Side-chain preferences of a minibinder against a Complex 1 LYR protein

The target was a Complex 1 LYR protein domain-containing protein from asterids, and the sequence used may represent one domain of it. Its binding site combined a helical surface, bearing several tyrosines and arginines, with neighbouring loops that included the C-terminal tail. The binder was a 92-residue minibinder of three helices.

Target sequence: MASPSRVEVLTLFRSLLRTARDFPDYNIREYTKRRTIDGFRQNKDLSDPSKVTAAFSDGRAQLEVAKRQAVVYSLYAPKVKSVMELKQ

Starting binder sequence: SKEEIEKGQKEFLDDLAEKYDKKVEKLKAKKASKKLLNKIIKYVKIHIKFYKKQVELNEKAGVPALEEMINLNKGLAKVFEKLLAKLKKLAS

Predicted complex (target, then binder):
Amino acid sequence: MASPSRVEVLTLFRSLLRTARDFPDYNIREYTKRRTIDGFRQNKDLSDPSKVTAAFSDGRAQLEVAKRQAVVYSLYAPKVKSVMELKQ
Amino acid sequence: SKEEIEKGQKEFLDDLAEKYDKKVEKLKAKKASKKLLNKIIKYVKIHIKFYKKQVELNEKAGVPALEEMINLNKGLAKVFEKLLAKLKKLAS
């Protein structure tokens, strides 16, 4: 029942940001990054220990899903650059 | 929450659609060649196929935890389909 430490929370968000970078697709990387940042902002002012613990657990579940999906997406990644990355 | 996730995803996709609209306007303003437009069209088609493949794989897995990713890839496919139509009109 212990609330996560500040170190554990920061490690989780760093892991989520790192996992976002593992996606081969530009738009999915940007989405995952924004989703991670928004999640941190939404939860940084929580004071209720049960809500803090629940938010941390949800973030851990998100990390596990993101890790698996980054692998799957890498198996099917197109060999061409994103439209956003095209030089004009 | 689920509602917050859905709202954030919609905002992301709307922002992305706006960014692509601006890129189409830049291509129109600089009178981009048909060769360049057809290259971009090819890339867009490849990405639509990729996003739809991810939807297919995730839906076959049947895991509720994948709902967010399924919805994201469906939305990306729709954004790119609209981009494709605009690019084809510009290249015609």

All structures and all effects on binding described here were computed, and none was measured experimentally. Each variant was made from, and compared with, the best design so far, termed the baseline.

In the starting model, the binder's first helix lay against target Tyr31, Arg34 and Arg35 and reached Met84 in the tail. The second helix covered target Asp25 and the stretch from Tyr73 to Val80, while the third met target residues including Ile28, Tyr31 and Tyr73.

The first variant, Gln54Met, replaced a second-helix glutamine that rested against target Tyr73. It was predicted to bind more tightly and became the baseline. The methionine kept that contact and also reached target Tyr76. A nonpolar side chain probably suited these aromatic rings better than an amide, which is costly to withdraw from water without a hydrogen-bonding partner.

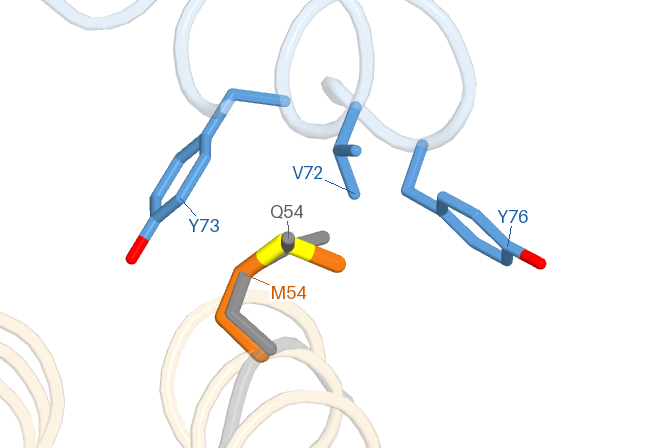
Gln54Met beside target Val72, Tyr73 and Tyr76, with the old side chain in gray, the new one in orange and target residues in blue. Throughout, dashed lines are the polar contacts of just the one model drawn; some don't hold up in repeat predictions, and the text doesn't count them.

Ser1Gly + Leu36Arg changed the binder's N-terminal serine, which had no lasting contact with the target, and a second-helix leucine that only grazed target Gln88. The pair was predicted to be advantageous, and both mutations were carried forward. Gly1 remained unengaged, whereas Arg36 formed a hydrogen bond to the backbone of target Lys87, and binder Leu72 came against target Ile28. A polar residue may have suited the end of the tail better than leucine, but this variant could not assign the gain to either mutation.

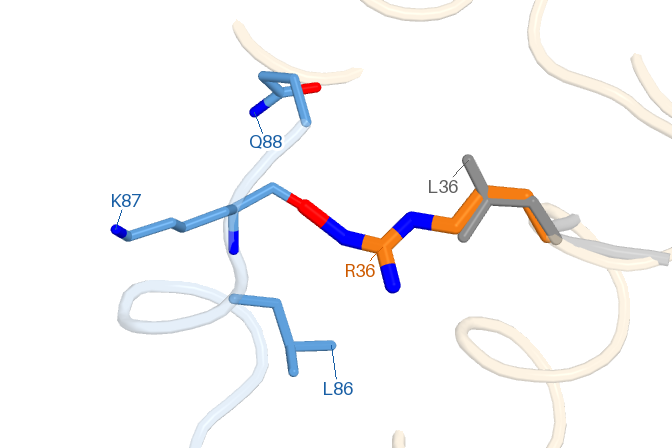
Leu36Arg with target Leu86, Lys87 and Gln88.

In Tyr43Arg + Leu57Val, both on the second helix, the original tyrosine lay against target Val80 and Leu86, and the leucine against target Tyr76. Predicted binding was about the same, so the baseline stood. Arg43 retained Leu86 but exchanged Val80 for a hydrogen bond to the backbone of target Lys81, and Val57 still met Tyr76. Other binder residues gained contacts with the tail, while binder Leu72 and Leu76 lost target Ile28. These gains and losses may have cancelled.

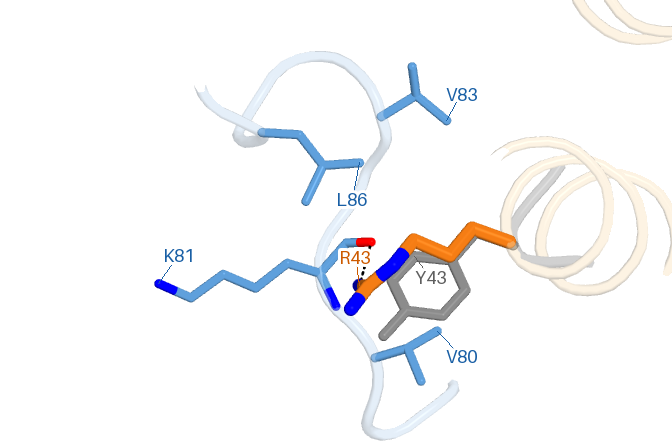
Tyr43Arg among target Val80, Lys81, Val83 and Leu86.

Arg36Thr shortened the binder side chain that bonded to the backbone of target Lys87. The mutation was predicted to be tolerated, without benefit, and was not kept. Threonine made no persistent contact, and binder Leu72 parted from target Ile28. Neither lost interaction therefore seemed essential, and the earlier gain may have come from removing Leu36 or from Ser1Gly.

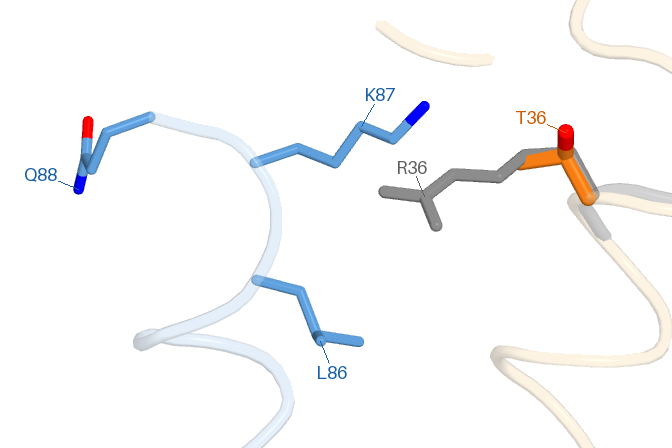
Arg36Thr near target Leu86, Lys87 and Gln88.

Lys30Gly removed a side chain late in the first helix that brushed target Gln88. It made little difference to predicted binding, and the lysine stayed. Glycine had no stable contact with the target, and the position was probably too peripheral for the loss to matter.

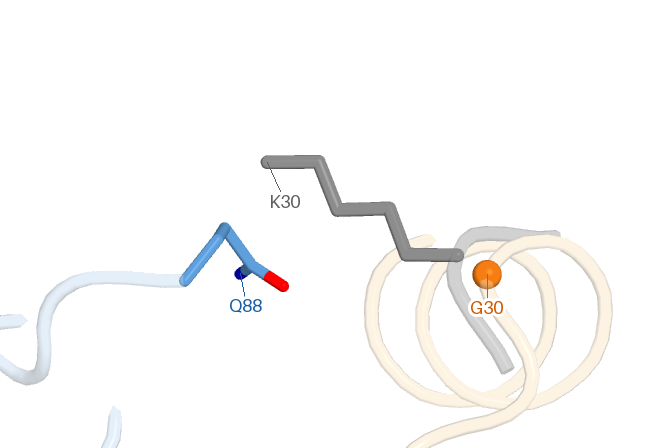
Lys30Gly and target Gln88.

On the third helix, Phe80Asn replaced an aromatic ring in only marginal contact with target Asn27 and Val83. This variant was predicted to bind more tightly and was adopted as the baseline. The asparagine itself merely skirted Asn27, but binder Leu16, Lys23 and His47 gained contacts with target Met84, Val83 and Val80, respectively, while binder Leu72 lost target Ile28. The benefit was thus likely indirect, perhaps because removing the bulky ring let the tail settle against the binder.

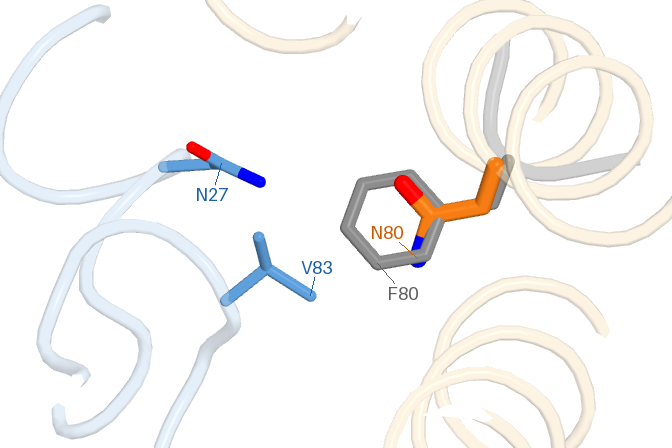
Phe80Asn with target Asn27 and Val83.

Phe50Tyr + Ala65Asp altered a second-helix phenylalanine surrounded by target Asp25, Tyr73, Tyr76, Ala77 and Pro78, together with a third-helix alanine that scarcely reached target Val65. The combination was predicted to be neutral and was set aside. Tyr50 preserved the ring's contacts and added a hydrogen bond to the backbone of target Tyr73. Asp65 leaned on target Val65 and formed a salt bridge with target Arg68. The new polar interactions may only have repaid the cost of displacing water from those groups.

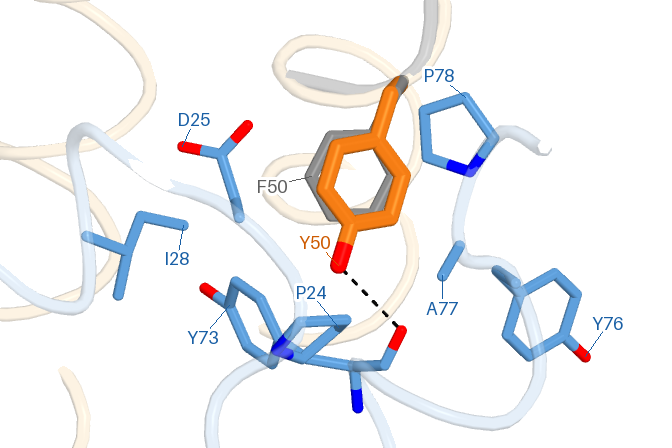
Phe50Tyr amid target Asp25, Tyr73, Tyr76, Ala77 and Pro78.

Lys53His exchanged a second-helix lysine that lay along target Tyr76. No appreciable change in binding was predicted, and the baseline was retained. Histidine met the same tyrosine, suggesting that its ring and the lysine's aliphatic stem offered comparable surfaces.

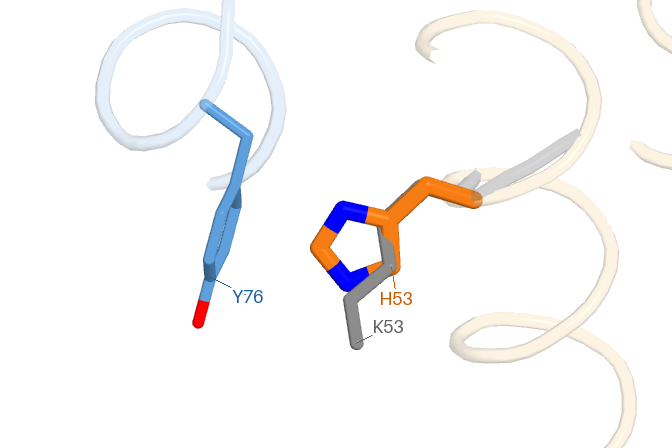
Lys53His beside target Tyr76.

Leu72Val trimmed a third-helix residue in contact with target Tyr31. The smaller side chain was predicted to be tolerated but was not adopted. Valine still reached Tyr31. Target Ile28 gained a contact with binder Met69 and lost one with binder Tyr51, and a hydrogen bond from binder Asn58 to target Tyr73 disappeared. The surrounding packing appeared able to rearrange at little net cost.

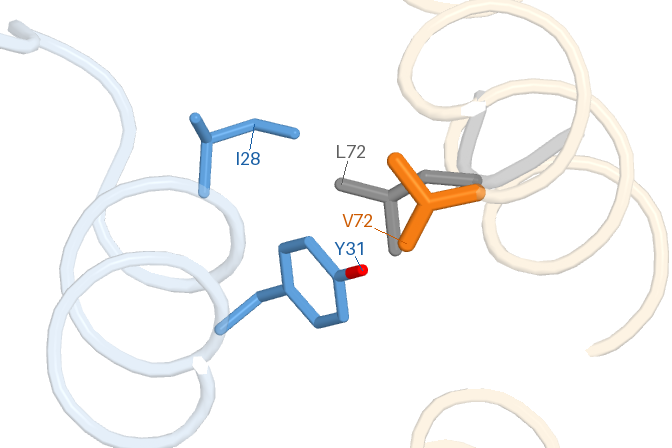
Leu72Val with target Ile28 and Tyr31.

Glu11Tyr placed an aromatic ring on the first helix, where glutamate had made glancing contact with target Arg34. Predicted binding stayed level with the baseline, which was kept. Tyrosine engaged the arginine no more than glutamate had, so the position probably lay too far out to support either a salt bridge or stacking.

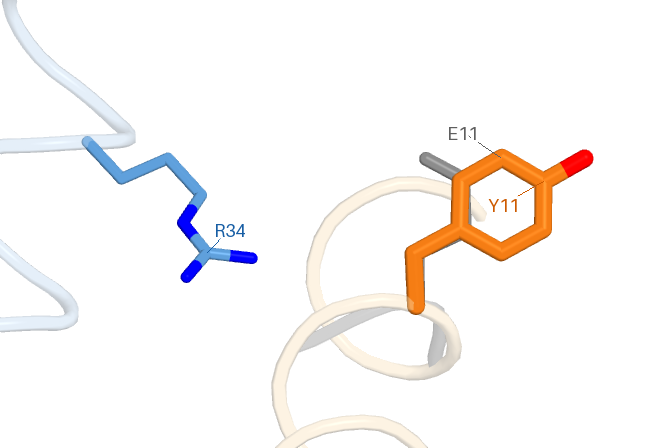
Glu11Tyr near target Arg34.

In Gln9Leu, the original first-helix glutamine both lay against target Tyr31 and formed a hydrogen bond with it. The variant was predicted to bind about as tightly as the baseline and was not taken forward. Leucine kept the packing without the bond, and binder Leu72 regained target Ile28. Either the bond contributed little or the added nonpolar contact made up for it.

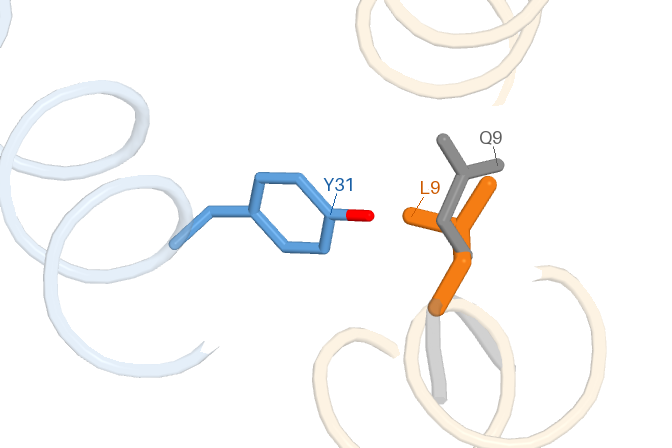
Gln9Leu beside target Tyr31.

Met54Ile substituted a branched side chain for the methionine spanning target Tyr73 and Tyr76. Isoleucine was predicted to be tolerated, with no advantage, and methionine remained. Of the two rings it touched only Tyr73. Binder Leu72 replaced binder Tyr51 against target Ile28, binder Asn58 lost its bond to target Tyr73, and binder Met69 left target Phe23. The earlier benefit at position 54 therefore seemed to reflect nonpolar character more than the reach to Tyr76.

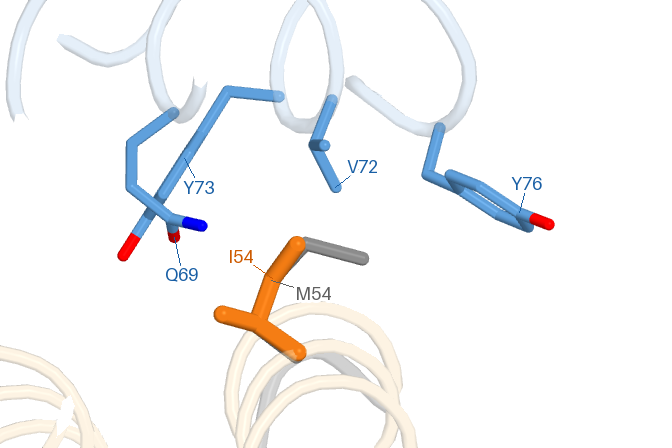
Met54Ile among target Gln69, Val72, Tyr73 and Tyr76.

Met69Tyr enlarged a third-helix residue that sat against target Phe23 and Tyr73. Its predicted effect was neutral, leaving the baseline in place. The new ring held on to Phe23 but traded Tyr73 for target Val65 and Gln69, and binder Asn58 no longer bonded to Tyr73. One set of contacts had apparently replaced another of similar worth.

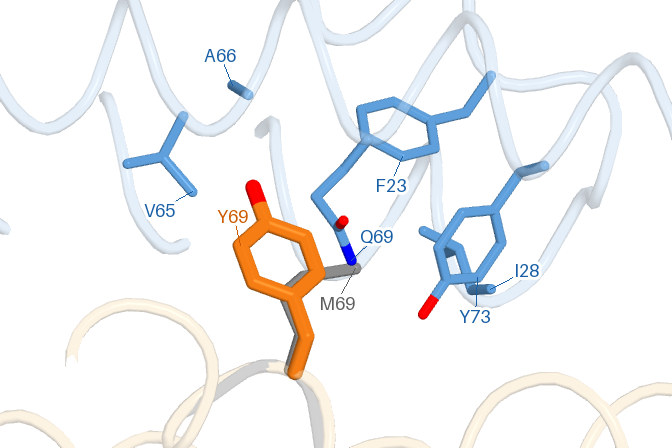
Met69Tyr with target Phe23, Val65, Gln69 and Tyr73.

Leu76Gln introduced an amide where a third-helix leucine had covered target Asn27 and Ile28. Binding was predicted to be essentially unchanged, and the leucine was retained. Glutamine gave up that packing for a hydrogen bond to Asn27. Binder Phe12 shifted from target Arg34 to Asn27, while binder Tyr51 and Asn73 lost packing against target Ile28 and Tyr73, respectively. The new bond may have offset the looser fit.

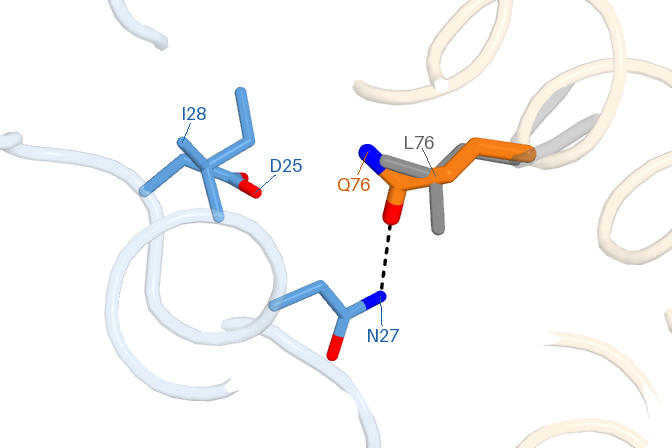
Leu76Gln near target Asp25, Asn27 and Ile28.

Lys23Gln removed the charge from a first-helix residue lying across target Val83 and Met84. The mutation was predicted to be tolerated, though it did not displace the baseline. Glutamine kept Val83, lost Met84 and formed a hydrogen bond with target Gln88. A bond to a terminal, presumably mobile residue may have been worth no more than the contact it replaced.

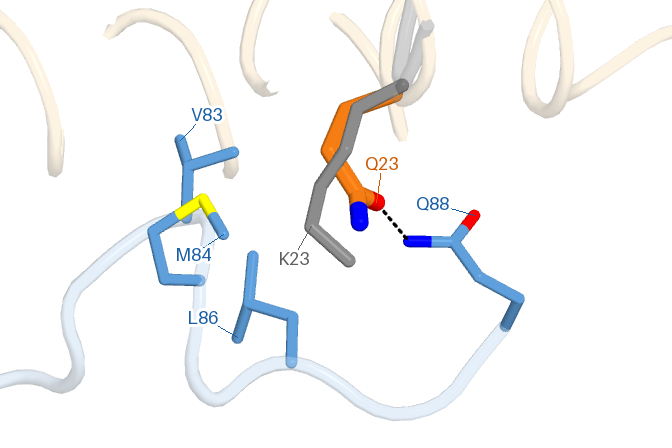
Lys23Gln with target Val83, Met84, Leu86 and Gln88.

Tyr43Arg was also made alone, on a baseline in which the tyrosine rested on target Val80. The variant was predicted to bind neither more tightly nor more weakly, and it was not kept. Arginine again bonded to the backbone of target Lys81 and touched target Leu86, while binder Leu83 lost target Val83. As in the paired variant, the tail seemed to accept either aromatic packing or a backbone hydrogen bond from this position.

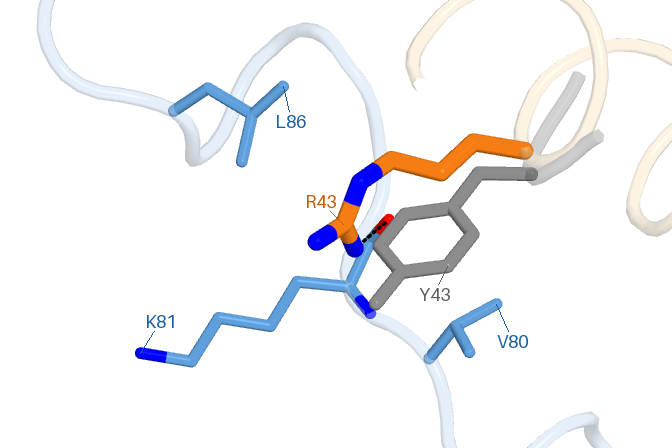
Tyr43Arg beside target Val80, Lys81 and Leu86.

The best design overall carried Ser1Gly + Leu36Arg + Gln54Met + Phe80Asn. It was predicted to bind far more tightly than the starting design, and its interface was modelled with confidence.

Final binder sequence: GKEEIEKGQKEFLDDLAEKYDKKVEKLKAKKASKKRLNKIIKYVKIHIKFYKKMVELNEKAGVPALEEMINLNKGLAKVNEKLLAKLKKLAS

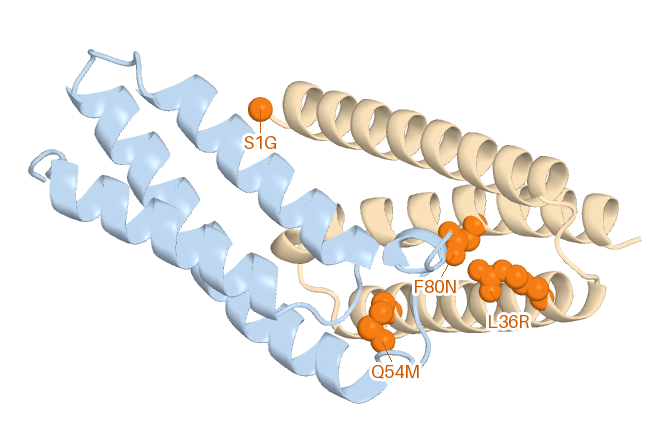
The final complex, with the target in pale blue, the binder in pale orange and side chains that differ from the start as orange spheres.

Taken together, the predictions favored a binder that met the target's tyrosines with aromatic and aliphatic side chains, supported by polar bonds. Binder Phe12 lay on target Glu30, Tyr31 and Arg34, and binder Phe50 occupied the surface formed by target Asp25, Tyr73 and Tyr76 to Pro78. Binder Tyr20 and Tyr51 formed hydrogen bonds with target Asn27, and binder Asn58 and Asn73 with target Tyr73. The acidic binder residues Asp15 and Glu68 paired with target Arg34 and Arg35, respectively. Apart from a conservative change at position 50, these residues were never mutated, so their importance was inferred from contacts alone.

Among the binder positions that were varied, the predictions favored a nonpolar residue, methionine or isoleucine, at 54 and the smaller, polar asparagine at 80. Arginine and threonine served about equally at 36, in both cases alongside Gly1. The choices to avoid were glutamine at 54, the bulky phenylalanine at 80 and, less certainly, leucine at 36. Positions 9, 23, 43, 53, 69, 72 and 76 accepted the alternatives tried, and a new hydrogen bond or salt bridge was no assurance of tighter predicted binding. The preferred design instead placed nonpolar surface against target Tyr73 and appeared to leave room for the target's tail, from Val80 to Met84, to lie along the binder's helices.